Mutating a minibinder against an Enterococcus zinc ribbon domain-containing protein

Our target is a zinc ribbon domain-containing protein from Enterococcus.

Target sequence: MKYCPECGSKVIAGAKFCPECGYKILAQNEKATSPGIAVTKVSSDVYIKRTLAKSGIEDTSVIPNIAEKTLLTASKTIARDTNPALILGIMNTALFKKGKTGAVFTGTEVFVRGMLENSVKIPYEGIVDVAYNVERKGNSKRKITEVAILTVDYQDGNSIRVDSEQLDSDFPLEFLAQLLQNFNLNVDKIETNIEII

Starting binder sequence: QIPELDEDQASDSLEFAIKDLKKGQTIEFYVDGQHVHIRVYQDGDDVVREISIDKNGDGKFSIKVKYKSNDSRSKFYSRLRKKYKEN

A model of the two together, with the target as the first chain:
Amino acid sequence: MKYCPECGSKVIAGAKFCPECGYKILAQNEKATSPGIAVTKVSSDVYIKRTLAKSGIEDTSVIPNIAEKTLLTASKTIARDTNPALILGIMNTALFKKGKTGAVFTGTEVFVRGMLENSVKIPYEGIVDVAYNVERKGNSKRKITEVAILTVDYQDGNSIRVDSEQLDSDFPLEFLAQLLQNFNLNVDKIETNIEII
Amino acid sequence: QIPELDEDQASDSLEFAIKDLKKGQTIEFYVDGQHVHIRVYQDGDDVVREISIDKNGDGKFSIKVKYKSNDSRSKFYSRLRKKYKEN
């Protein structure tokens, strides 16, 4: 979004005229979060790979730096029934069998799986809202437990919820929330890329 | 005889130990030269799950994590993973 220089109304990026006052918007690019830099949208596979590569999160791997056996394990567990060639990145939380728990990112969805839990698929298509909340639970022994909750709402009215009790508690759920929150700001098309040997 | 497990079997045994192993029971195995020992016992009023791992194969349980039965499973596993990575 950007603003009309005449009336201050919000204007869709790329608009030729302000819908409120009719001012012709000359050759102006979309305002970015950094002054003087336009935000360039990319395909989903580029966004996912870049975001994971820049994350600095331990045990996060991005193609081509993922072991083949880890890809195969992940395709049978976290992202069950997914062609391993579609996997772009893995956040591993498994101890002995890398790829068995954590997150698997493709160009179309992310899968998350905690120890002793079923996998949850979170498609990128149709996301309209992503919320991240931390709730505190007490018990009779005065032990306070924090539970992080990710909620993803879709344009069809469905919602997906995952939390730090389902996932391993050191899983970077807030990072995942931010990645999903920023998806539509950064992605102009959802694509699956198959890595060719 | 302490069984030698592959990575799949070791992962399944760890999950069983965390979910289903009962007070007074023990599981131990080798995986990739690592000795894994898991037991559940009573300590005062608490039921304690203790996981010990000789990650380096040198006969020393350099990794030990204890967890009371009322603690969060996800937190217990996260502490174990943290200790494992530190060694």

Every structure here, and the effect of every mutation, is inferred from computer prediction rather than measured.

Design 1. We begin by changing leucine 14, in the binder's first helix, to threonine. The leucine rests against the target's Phe96 and Met115. For this variant, binding probably deteriorates relative to the starting design, which remains our incumbent, the best so far. Thr14 only grazes Phe96 and no longer reaches Met115. The likely reason is that a shorter, more polar side chain covers this greasy surface poorly.

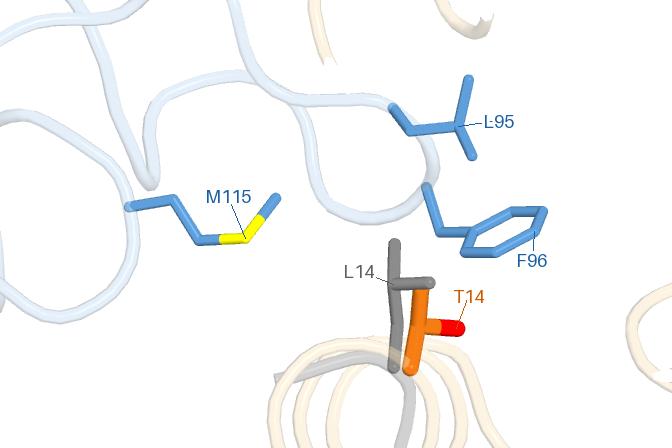
Leucine 14 to threonine, with the old side chain in gray, the new one in orange and the target's Leu95, Phe96 and Met115 in blue. Dashes in these pictures mark polar contacts in a single prediction; a bond that most other predictions lack is treated as absent in the text.

Design 2. Now we take isoleucine 53 to tryptophan and arginine 81 to serine. Ile53, in the third strand, just brushes the target's Leu95 and Phe96. Arg81, in the second helix, forms salt bridges with the target's Asp59 and Asp170, hydrogen-bonds to the backbone of Asn92 and lies against Thr93 and Leu95. The pair is predicted to be highly unfavorable for binding, and we drop it. The binder cannot be placed reliably, so we have no new contacts to read. Serine cannot make those salt bridges, and tryptophan may crowd its neighbors; either could be responsible.

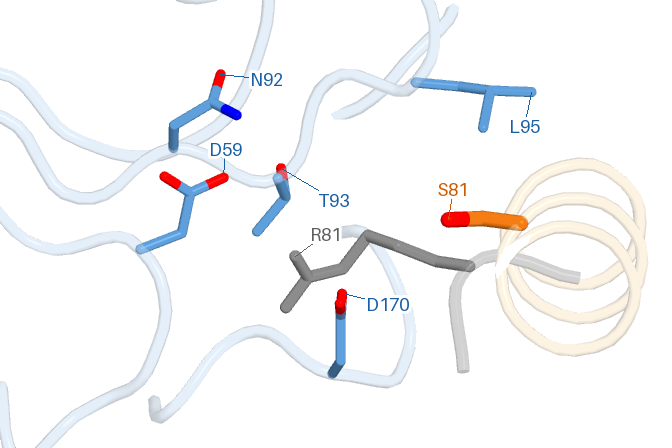
Arginine 81 to serine, with the target's Asp59, Asn92, Thr93, Leu95 and Asp170.

Design 3. Here serine 74 goes to threonine and arginine 81 to asparagine, both in the second helix. Ser74 hydrogen-bonds to the backbone of the target's Ser164 and touches Asp168, while Arg81 pairs with Asp59 and Asp170. With these mutations introduced, the predicted affinity falls, so the incumbent stays. Thr74 loses the hydrogen bond and makes only glancing contacts. Asn81 bonds to the backbone of the target's Thr93 and touches Leu95, but has no charge to offer the aspartates. The binder's Lys85 picks up Asp170, apparently without making up for the combined losses.

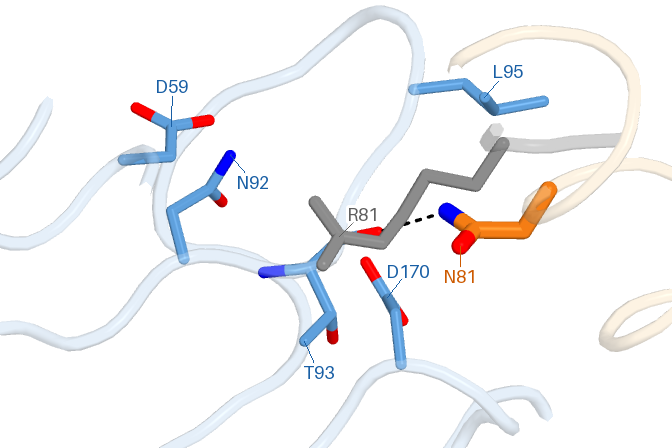
Arginine 81 to asparagine, with the target's Asp59, Asn92, Thr93, Leu95 and Asp170.

Design 4. We change aspartate 46 to glutamine and arginine 81 to glutamate. Asp46, in the third strand, has no lasting contact with the target; Arg81 has the salt bridges we just saw. Carrying both, the binder forms a modelled interaction far weaker than the incumbent's, and we keep neither. Gln46 also stays clear of the target. Glu81 hydrogen-bonds to the target's Ser169, but puts a negative charge beside Asp168 and Asp170. Repulsion in place of attraction is the natural explanation, although the mutation is not tested alone.

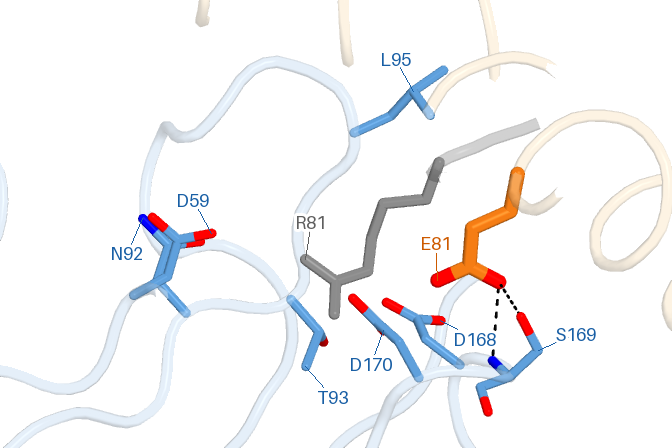
Arginine 81 to glutamate, with target residues including Asp59, Asp168, Ser169 and Asp170.

Design 5. Next is serine 72 to arginine, in the loop leading into the second helix. The serine makes no consistent contact with the target. Carrying this mutation, the predicted complex appears more stable than the incumbent, and this design takes over. Arg72 forms a salt bridge with the target's Glu165, hydrogen-bonds to the backbones of Lys137 and Lys143, and lies along Arg142 and Thr145. The binder's Ser74 also gains a backbone-to-backbone bond with the target's Ser169. Arginine's length and charge seem to recruit a surface that serine cannot reach.

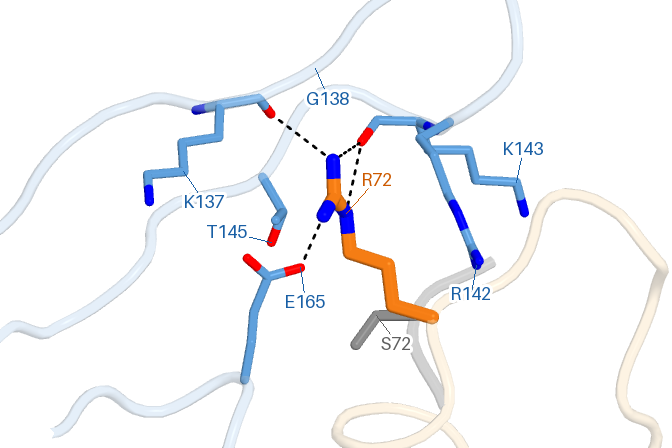
Serine 72 to arginine, with target residues including Lys137, Arg142, Lys143, Thr145 and Glu165.

Design 6. We turn to serine 74 to leucine. In the new incumbent, this serine bonds to the target's Ser164 backbone and to Ser169, and nestles against Glu165 and Asp168. For the leucine variant, binding probably deteriorates sharply, so the serine stays. Leu74 touches the target's Met115, Gln166 and Leu167 instead, but the hydrogen bonds are gone, and the binder's Arg72 loses its hold on the target's Lys137, Arg142 and Lys143. A bulky hydrophobic group likely displaces this end of the helix from a snug polar site.

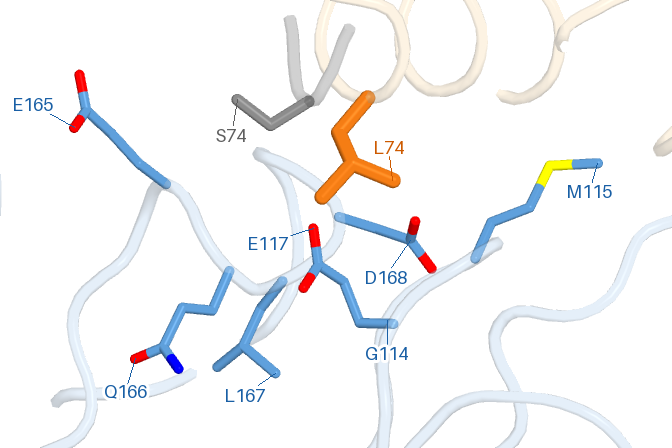
Serine 74 to leucine, with target residues including Met115, Glu165, Gln166, Leu167 and Asp168.

Design 7. We combine lysine 19 to alanine with tyrosine 77 to histidine. Lys19, in the first helix, touches the target's Leu116. Tyr77, in the second, hydrogen-bonds to the backbones of the target's Thr93 and Leu95 and sits against Met115 and Asp168. The combination is predicted to be favorable for binding, and it becomes the incumbent. Ala19 still touches Leu116. His77 gives up the backbone bonds, but stays against Met115 and Asp168 and now hydrogen-bonds to that aspartate. A smaller polar ring may suit this acidic neighbor, though we cannot divide the credit between the mutations.

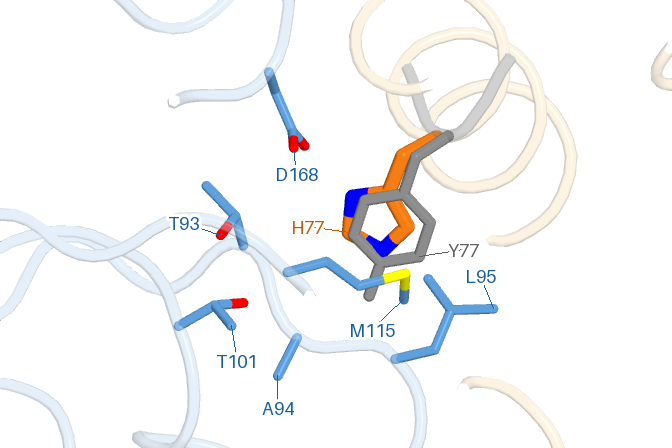
Tyrosine 77 to histidine, with target residues including Thr93, Leu95, Met115 and Asp168.

Design 8. Now arginine 72 goes back to serine, and serine 78 to glutamate. Arg72 holds the target's Glu165 and the stretch around Lys143; Ser78, in the second helix, hydrogen-bonds to both backbone and side chains of the target's Ser169 and Asp170. With these introduced, the predicted affinity falls steeply, and we discard both. Ser72 is out of contact again, and Glu78 merely leans on Ser169. We have undone an earlier gain, and probably added to the cost by replacing a well-placed hydroxyl with an acid near other acids.

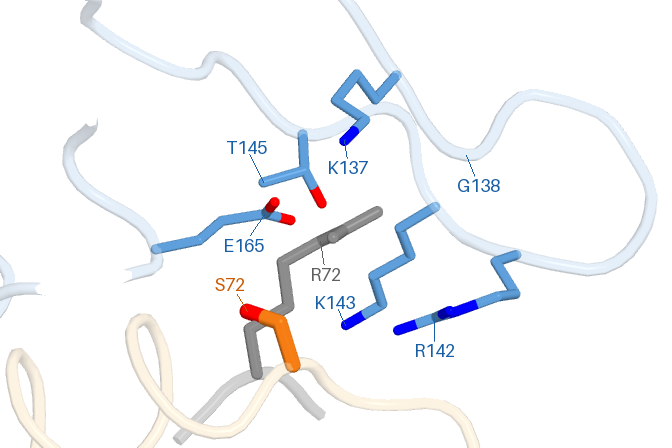
Arginine 72 to serine, with target residues including Lys137, Arg142, Lys143, Thr145 and Glu165.

Design 9. We take serine 74 to alanine and arginine 81 to tyrosine. Ser74 bonds to the target's Ser164 and Ser169, and Arg81 by now pairs with Asp168 as well as Asp59 and Asp170. Carrying these mutations, the binder forms a predicted interaction much weaker than that of the incumbent, which we retain. Ala74 makes only faint contacts, and the binder's Arg72 loses its backbone partners. Tyr81 hydrogen-bonds to the target's Asp59 and the Asn92 backbone and covers Thr93 through Leu95, but forms no salt bridges. Losing the hydroxyl, the charge or both could explain the drop.

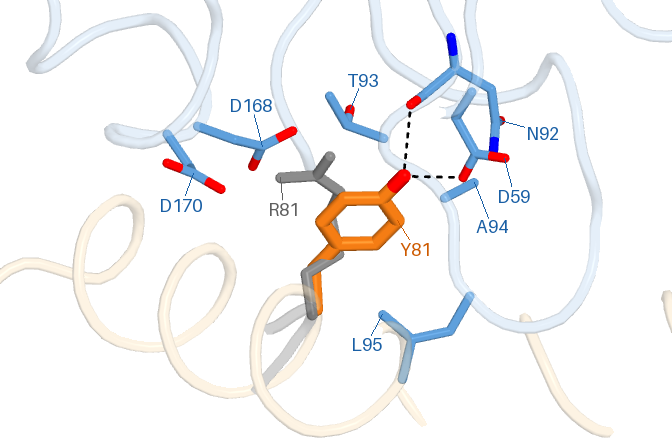
Arginine 81 to tyrosine, with target residues including Asp59, Asn92, Leu95, Asp168 and Asp170.

Design 10. Consider arginine 72 to tyrosine, on its own. The arginine pairs with the target's Glu165 and bonds to the backbones of Lys137 and Lys143. Carrying tyrosine, the modelled complex appears less stable than the incumbent, so arginine stays. The ring does reach the target's Arg142 and Glu165, but the salt bridge and backbone bonds disappear. This suggests that size alone is insufficient, and that the site rewards arginine's charge and hydrogen-bond donors.

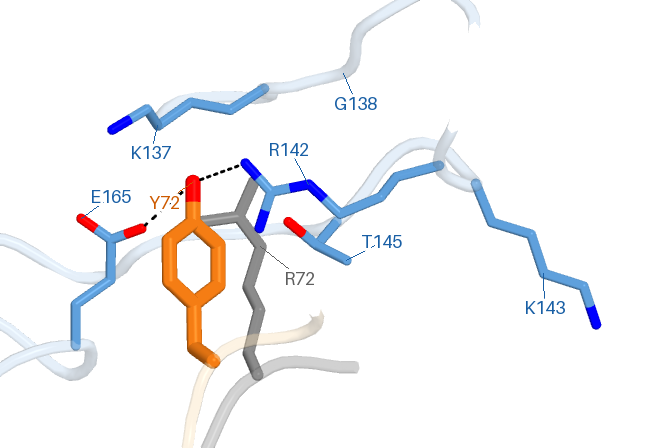
Arginine 72 to tyrosine, with target residues including Lys137, Arg142, Lys143 and Glu165.

Design 11. At the start of the second helix, we change arginine 73 to lysine and lysine 75 to aspartate. Arg73 pairs with the target's Glu117, bonds to the Met115 backbone and touches Leu116; Lys75 only skims the target's Thr145 and Ser169. For this variant, binding probably improves, and we have a new incumbent. Lys73 preserves the arginine's interactions and also lies against Met115 and Glu117, while Asp75 hydrogen-bonds to Ser169. The binder's Arg72 shifts, trading the target's Lys137 backbone for that of Glu146, and the first helix loses a little contact. A closer fit around positions 72 to 75 may explain the gain, but neither mutation is isolated.

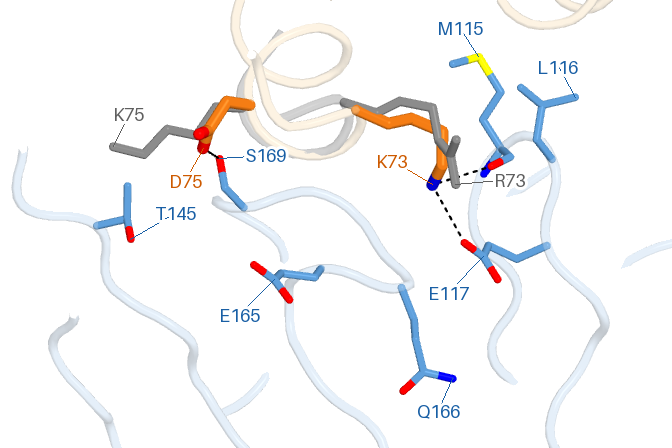
Arginine 73 to lysine and lysine 75 to aspartate, with target residues including Met115, Leu116, Glu117 and Ser169.

Design 12. We pair isoleucine 18 to phenylalanine with arginine 72 to alanine. Ile18, in the first helix, meets the target's Met115 and Leu116, and Arg72 now engages Thr145, Glu146 and Glu165. These mutations are predicted to be unfavorable for binding, and we leave them behind. Phe18 touches the same partners as isoleucine, whereas Ala72 loses touch with the target. The missing arginine is the likelier cause, in line with the other variants at that position.

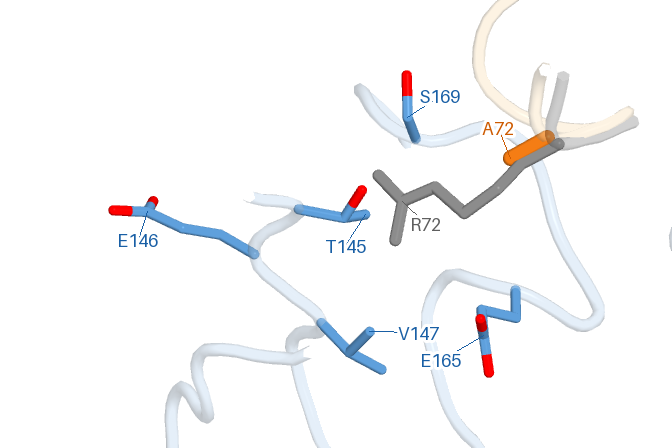
Arginine 72 to alanine, with target residues including Thr145, Glu146 and Glu165.

Design 13. Here we have glutamate 15 to valine and phenylalanine 29 to tyrosine. Glu15, in the first helix, lies across the target's Met115 and Leu116; Phe29, in the first strand, is at the fringe of the target's Phe96. With both introduced, the computed affinity drops markedly, and the incumbent stands. Val15 reaches only Met115, and Tyr29 stays peripheral. The binder's Ile18 slips off the target's Leu116, and its Lys73 off Met115. That patch may have loosened, but these modest changes do not fully explain so large a drop.

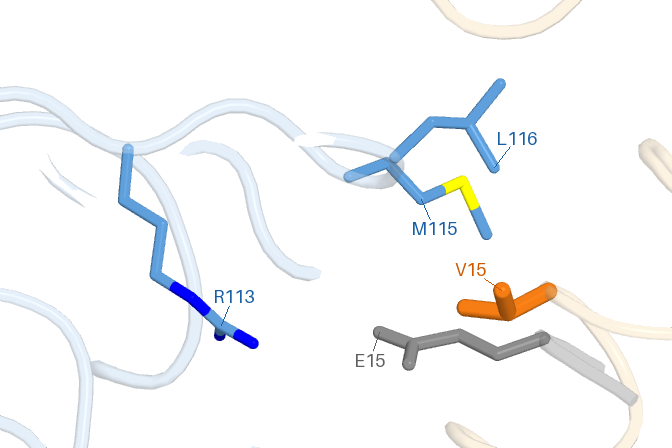
Glutamate 15 to valine, with the target's Arg113, Met115 and Leu116.

Design 14. In the loop, we change aspartate 71 to arginine and arginine 72 to glutamine. Asp71 lightly touches the target's Lys143, while Arg72 holds Thr145, Glu146 and Glu165. Carrying this pair, the binder is expected to interact far more weakly than the incumbent, so both are dropped. Gln72 hydrogen-bonds to Glu165 but cannot form a salt bridge, and Arg71 sits against the positively charged Lys143. Moving the charge by one residue seems to exchange an attraction for a repulsion.

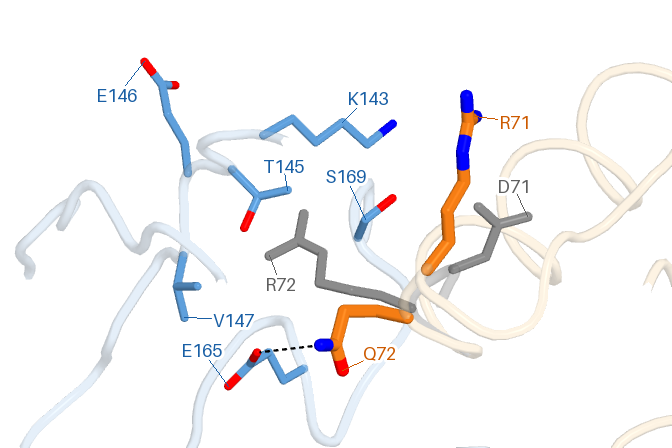
Aspartate 71 to arginine and arginine 72 to glutamine, with target residues including Lys143, Thr145, Glu146 and Glu165.

Design 15. We take glutamate 7, in the first helix, to arginine. The glutamate forms a salt bridge with the target's Lys69 and rests on Phe96 and Lys97. Carrying arginine, the predicted complex appears about as stable as the incumbent, which we keep. Arg7 loses the salt bridge but retains the other contacts. That ion pair presumably adds little, and either long side chain can cover this surface.

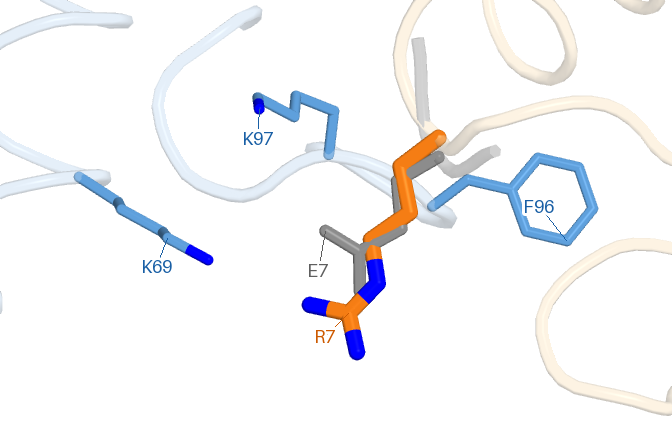
Glutamate 7 to arginine, with the target's Lys69, Phe96 and Lys97.

Our best overall is design 11, with a confidently modelled interface and predicted binding far better than at the start. It carries serine 72 to arginine, lysine 19 to alanine, tyrosine 77 to histidine, arginine 73 to lysine and lysine 75 to aspartate.

Final binder sequence: QIPELDEDQASDSLEFAIADLKKGQTIEFYVDGQHVHIRVYQDGDDVVREISIDKNGDGKFSIKVKYKSNDRKSDFHSRLRKKYKEN

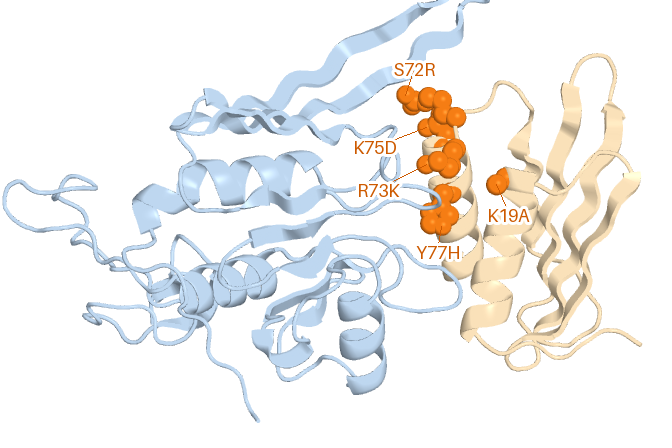
The whole final complex, with the target in pale blue, the binder in pale orange and the side chains that differ from the start as orange spheres.

So what does this target want? The predictions favor positive charge facing its acidic residues: the binder's Arg72 at the target's Glu165, Lys73 at Glu117, and Arg81 among Asp59, Asp168 and Asp170. The case for Arg72 is clearest, since it is tested alone. Every design replacing Arg81 fares worse, though each carries a second mutation.

Along the target's Asp168, Ser169 and Asp170, the predictions favor compact hydrogen-bonding side chains on the binder: serines at 74 and 78 and, with shared credit, Asp75 and His77. The target's Leu95, Phe96, Met115 and Leu116 are covered by the binder's hydrophobic Leu14, Ile18, Val31, Val36, Leu80 and Tyr84, along with the long side chain of Glu15. Position 7 tolerates either charge.

The predictions argue against shortening Leu14, adding bulk at 74 and removing the charge at 72. Less directly, they warn against acids at 78 or 81 and against a positive charge at 71, beside the target's Lys143.